A nanobody against DNA topoisomerase IV from Aureicoccus marinus

The surface this nanobody covered on Aureicoccus marinus DNA topoisomerase IV was mostly β-strand: a hydrophobic patch of isoleucine, valine and tryptophan, bordered by serines and charged side chains. All structures and effects on binding described here came from computational prediction, with none measured in a laboratory.

Target sequence: MVLLVCLSSCVEQPQRNCKDHHTGDYWVIIEQNGKKDSTLISRTEELQIEEYQQRRDTSYLRWLNDCEFVLRMANPKNKQEEKPLRFKIVSSDETSYAFEYSLVKDKGNPLKGVAIKKR

Starting nanobody: EVQLVESGGGTVQPGGSLRLSCEVSGTGIRPVYMGWDRQAPGKQRELVATILLFNVITYADSVKGRFAISRDKDKNTVYLEMNNLKPEDTAVYYCDVLFVDLDTDLVYNSWGQGTQVTVSS

Structure prediction before any mutation:
Amino acid sequence: MVLLVCLSSCVEQPQRNCKDHHTGDYWVIIEQNGKKDSTLISRTEELQIEEYQQRRDTSYLRWLNDCEFVLRMANPKNKQEEKPLRFKIVSSDETSYAFEYSLVKDKGNPLKGVAIKKR
Amino acid sequence: EVQLVESGGGTVQPGGSLRLSCEVSGTGIRPVYMGWDRQAPGKQRELVATILLFNVITYADSVKGRFAISRDKDKNTVYLEMNNLKPEDTAVYYCDVLFVDLDTDLVYNSWGQGTQVTVSS
């Protein structure tokens, strides 16, 4: 009977130290449709404030588990902005992480980015 | 001061290969996005390939499967291996880097002067 080897030693994902990134100030870098953008964000336990091109947006933040969270804009300007985004930290070190994100209701081809903690 | 030095361009026949290099130098910087853009005569500059921290890689559809981007962490150098080159790949290729200035914690973009790639029969 060899069935249970995988269960007792089921490998969790590589150490990501995701809780180290639950709060803080970050540069977020995303490449989408041939364009790169950098955005300054400030994250607390309940909110994320983003500053991009003279626009400041606040989102409500909810962690689903240590490594995944949902952002929902507090003051959306249109129906597209009303849609919550799901973020998943997929790799991290002490000062940065890589993530994937998509609409909560549409997990098709997730977009990717990195975040670098401000010192 | 940040400097980018591109090399590896040249002229090849269709189906040929080239390897571009871009060495990023400067003190007190952390490159966080490295990549290649290109611009053909009379066309808009377009993204070719990017590599971010944790080897997050993106390619333009027109080069996927033929080009490969990589980096050497120890030398702050990014490479573009270009295989099965086609005449439509003819362009000036620019190294494109975002970095964090470690003194100010601000993100800056810098790009090189470009290197010519010509694919002609």

Numbering runs sequentially along each chain, without an antibody scheme. At the start, binder V32, L52, L53 and L98 covered target I29, V114 and I116, while binder F54 lay across target S91, S92, S96, Y97 and A98. CDR3 engaged target K36 through D96 and N109, and target W27 and R119 through D105. Each variant was built on the best design so far and compared with it.

The N109H variant (N109→H) had a predicted affinity below that of the starting design. The CDR3 asparagine had hydrogen-bonded to target K36, whereas histidine found no lasting partner. That lysine gained a salt bridge to binder D37 but lost its packing with binder L98, apparently a poor trade in this setting.

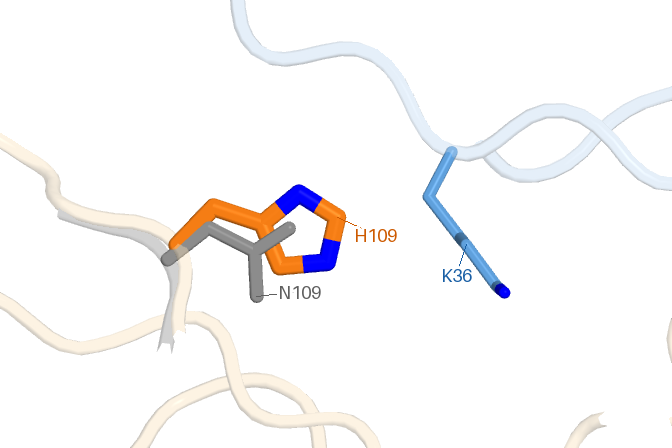
N109→H beside target K36, with the old side chain gray, the new one orange and the target blue. Only one of the repeated predictions is pictured each time, with dashes for its possible hydrogen bonds; the text counts only contacts that most of the models share.

Basically, F54→A/D96→Y/L98→G pushed predicted binding sharply downward. The substitutions removed an aromatic ring from the serine-rich strands, a salt bridge to target K36, and a leucine touching target I29 and K36. The nanobody could no longer be placed reliably, and the three losses could not be separated.

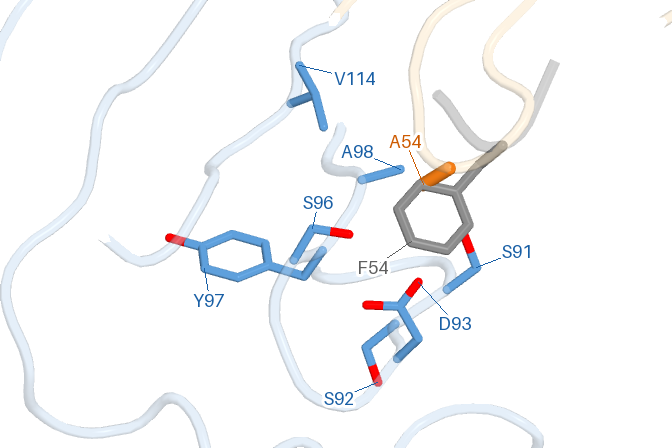
F54→A among target S91, S92, S96, Y97 and A98.

There was reason to expect that V107→P made binding much weaker. Proline still rested against target W27, as the CDR3 valine had, while binder L53 lost target I116 and binder D105 picked up target K118. These modest shifts did not explain so large a drop.

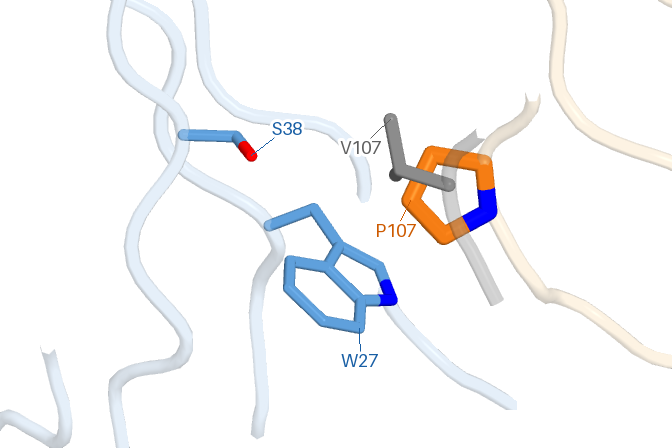
V107→P beside target W27 and S38.

What L53→N/D103→A did to modelled binding was reduce it greatly, leaving no convincing complex. L53 in CDR2 had covered target I116, whereas D103 in CDR3 only grazed target R119. A polar amide on the hydrophobic patch was the likelier culprit, though neither substitution was tried alone.

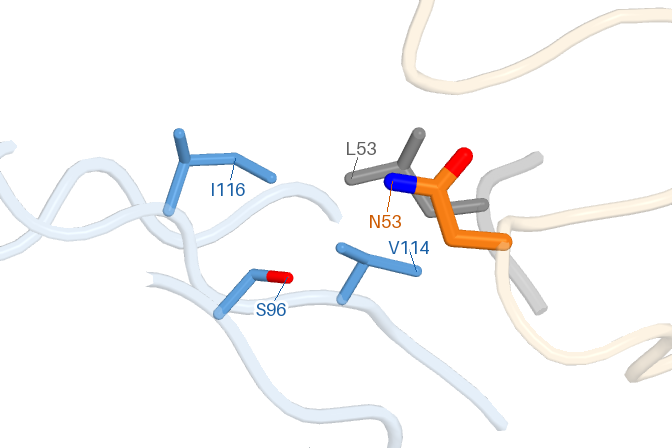
L53→N near target S96, V114 and I116.

The R30→L/L102→Y variant's predicted affinity stayed about level with the best design so far. In CDR1, leucine gave up arginine's hydrogen bonds to target T95 and S96 and merely brushed I116. In CDR3, tyrosine took over the packing against target R119. Those hydrogen bonds seemed dispensable, unless gains elsewhere offset them.

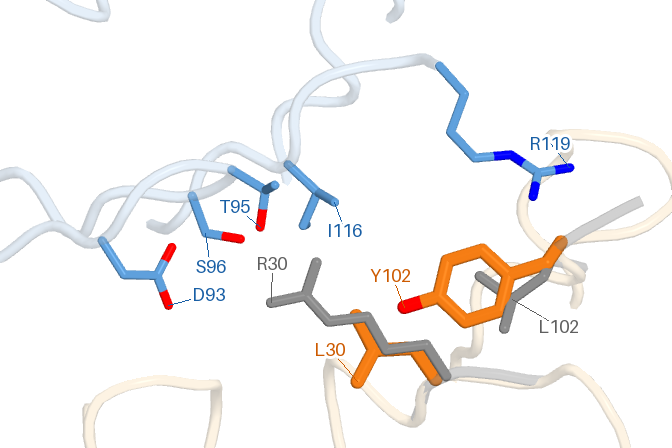
R30→L/L102→Y with target T95, S96, I116 and R119.

Y33→F/L53→S/L102→A pushed computed binding far downward. The original side chains had leaned on target K36, I116 and R119, respectively, and no dependable arrangement emerged for their replacements. Once again a polar residue at binder position 53 accompanied a collapse, which was suggestive but not conclusive.

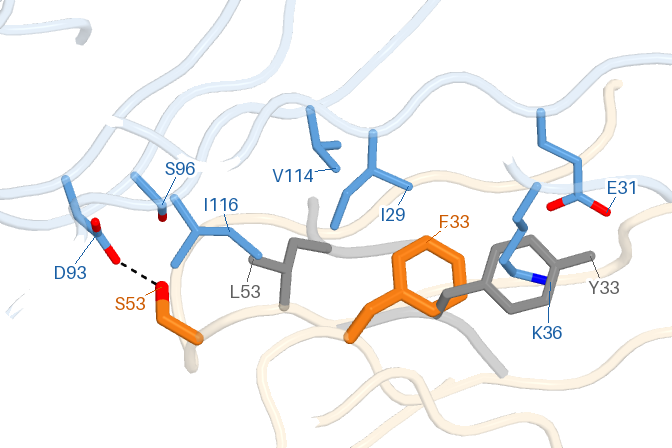
Y33→F and L53→S near target I29, E31, K36 and I116.

L53→I/D103→N was expected to make binding neither stronger nor weaker. Isoleucine stayed on the hydrophobic patch, touching target V114 instead of I116, and asparagine lost only a glancing contact with target R119. This fitted the idea that position 53 needed hydrophobic character more than one exact shape.

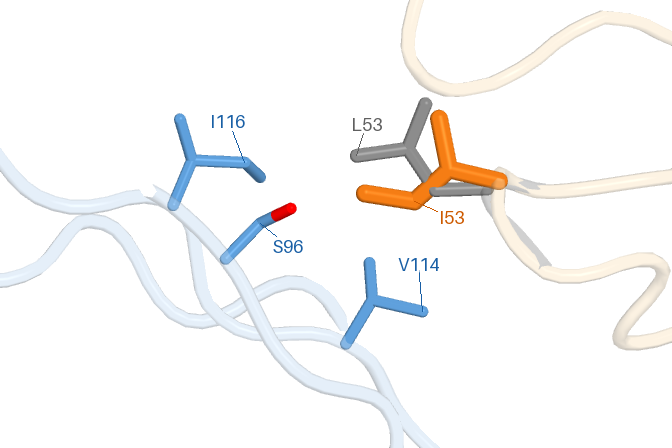
L53→I near target S96, V114 and I116.

What L102→M/D105→N did to predicted binding was reduce it. Binder N105 kept the backbone hydrogen bond to target W27 and lay against K118, but lost aspartate's salt bridge to R119 and its hydrogen bond to that residue's backbone. Binder M102 scarcely reached the same arginine. The missing negative charge plausibly mattered beside two basic residues, although methionine may have contributed.

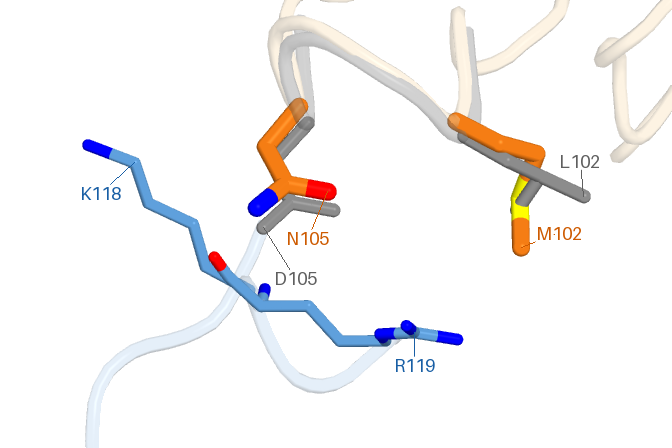
L102→M/D105→N beside target K118 and R119.

The R30→Y/D103→E variant's computed affinity remained roughly unchanged. Neither new side chain held on to the target, so the hydrogen bonds to target T95 and S96 again disappeared without evident cost, as did the faint touch on R119.

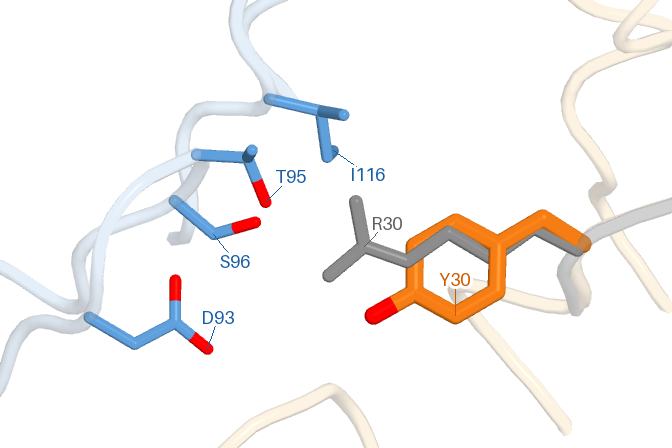
R30→Y near target D93, T95, S96 and I116.

Basically, G28→F moved predicted binding nowhere. Neither glycine nor phenylalanine at this CDR1 position made a persistent target contact, so the added ring presumably had nothing to bury itself against.

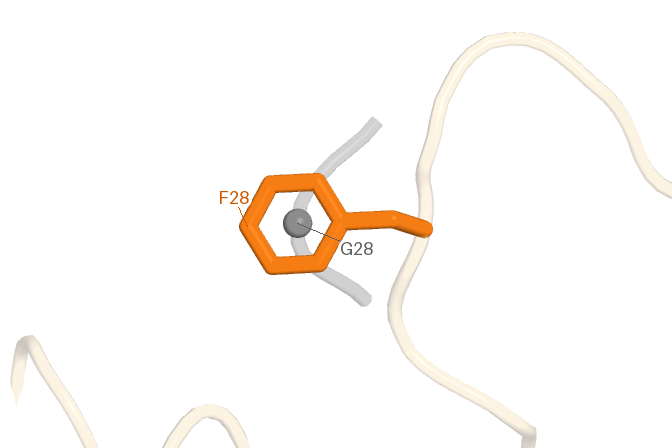
G28→F, with the old binder overlaid on the new pose and no target residue near enough to draw.

There was reason to expect that L52→K made binding far weaker. The CDR2 leucine had sat on target V114, and with lysine the nanobody found no trustworthy placement. Burying a charge against a hydrophobic surface was the probable cost.

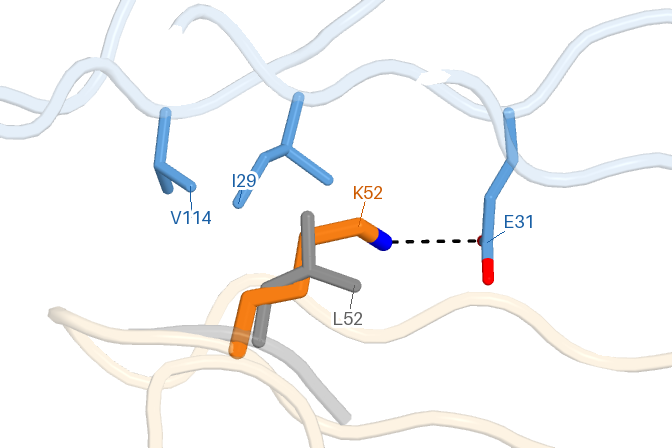
L52→K near target I29, E31 and V114.

What Y33→F did to modelled binding was improve it, and this became the best design so far. The CDR1 ring kept its contact with target K36 and also met E31. Tyrosine had reached E31 in some neutral variants, so that contact alone was a poor explanation. Perhaps dropping the hydroxyl made the side chain easier to bury.

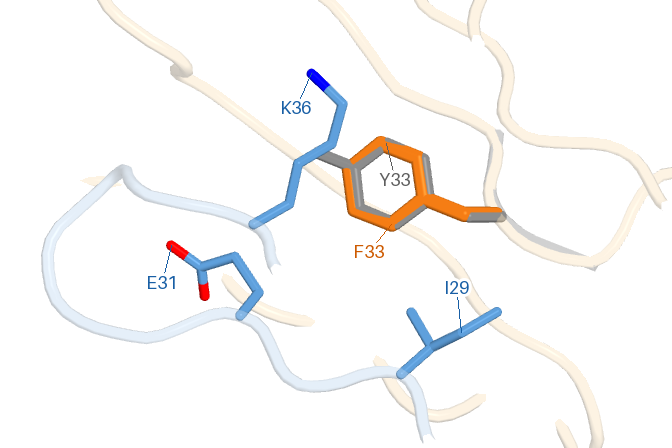
Y33→F among target I29, E31 and K36.

The V56→E/D96→F/D103→F variant's predicted affinity sank far below that of the F33 design, with no reliable complex to inspect. V56 in CDR2 had rested against target K112, and any attraction between glutamate and that lysine did not rescue the combination. As in the earlier D96 variant, the salt bridge to target K36 was removed, but its share of the damage was not isolated.

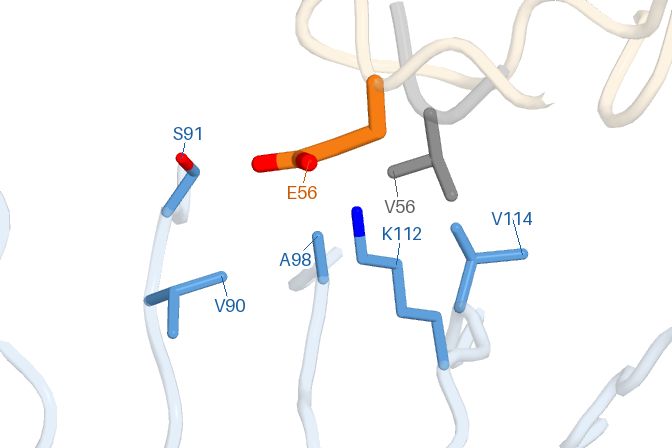
V56→E near target A98, K112 and V114.

L52→M/V100→I pushed predicted binding upward, and both substitutions were carried forward with F33. Methionine kept target V114 and reached I29, while isoleucine in CDR3 met target I116 where valine had made no stable contact. Binder F33 also gained target I29, and binder D105 formed a salt bridge with target K118. Fuller coverage of the hydrophobic patch probably helped, though neither substitution could take sole credit.

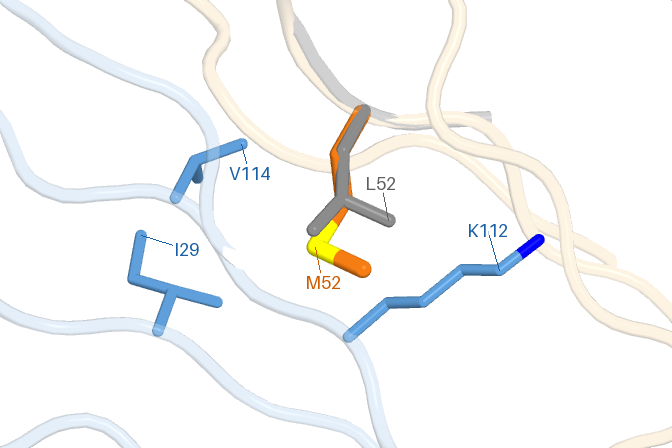
L52→M beside target I29, K112 and V114.

F33→L/V107→P/N109→H was expected to make binding stronger, and it became the best design so far. Leucine retained the ring's contacts with target I29 and K36, proline touched target S38 as well as W27, and histidine lay against target K36 in place of the hydrogen bond. Framework D37 again formed a salt bridge with that lysine. Proline and histidine had each been unfavorable alone in the starting design, so their effects apparently depended on each other or on the changes at binder positions 33, 52 and 100.

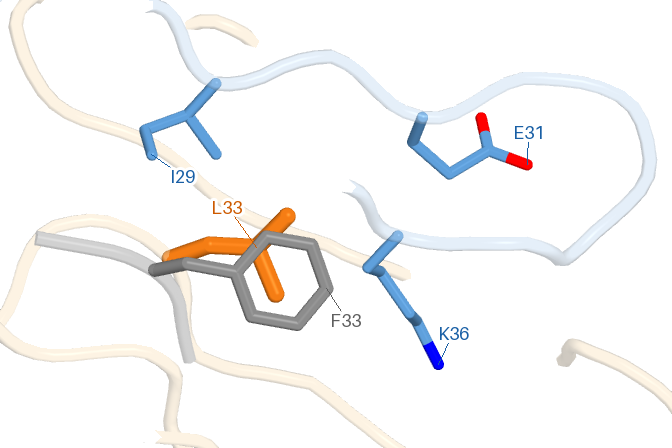
F33→L among target I29, E31 and K36.

What F54→W/L102→Q/L106→V did to computed binding was reduce it. Tryptophan covered much the same strands as phenylalanine, reaching target D93 and hydrogen-bonding to S96, while binder R30 lost its bonds to target T95 and S96. Glutamine gained a backbone hydrogen bond to target R119, and valine, like the leucine before it, only skimmed target W27. The larger ring may have crowded the site, but the contacts gave no clear answer.

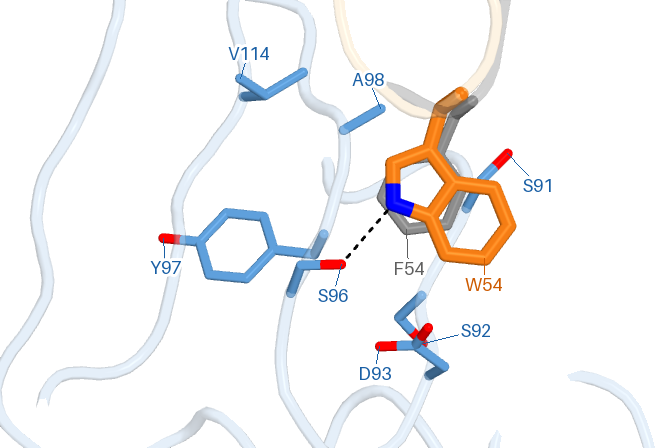
F54→W among target S91, S92, D93, S96, Y97 and A98.

The best design overall carried Y33→L/L52→M/V100→I/V107→P/N109→H. It was predicted to bind far better than the start, with a confidently modelled interface.

Final nanobody: EVQLVESGGGTVQPGGSLRLSCEVSGTGIRPVLMGWDRQAPGKQRELVATIMLFNVITYADSVKGRFAISRDKDKNTVYLEMNNLKPEDTAVYYCDVLFIDLDTDLPYHSWGQGTQVTVSS

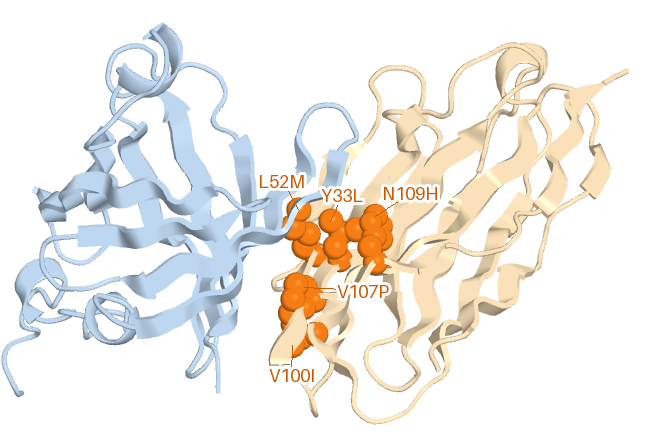
The whole final complex, with the target pale blue, the binder pale orange and side chains that differ from the start as orange spheres.

The predictions favored hydrophobic cover for target I29, V114 and I116, supplied by binder V32, L33, M52, L98 and a leucine or isoleucine at 53. Beside this patch, they favored keeping binder F54 on the serine-rich strands, while binder I100 and P107 ended up against target W27. Acidic side chains suited the basic rim, with binder D37 and D96 at target K36 and binder D105 at target K118 and R119.

Binder positions 28, 30 and 103 appeared tolerant. The predictions argued against lysine at 52 and, less directly, against polar residues at 53, resizing F54, or removing the charge at 96 or 105. P107 and H109 were favored only together and alongside L33, M52 and I100, so they would be best transferred as part of that set.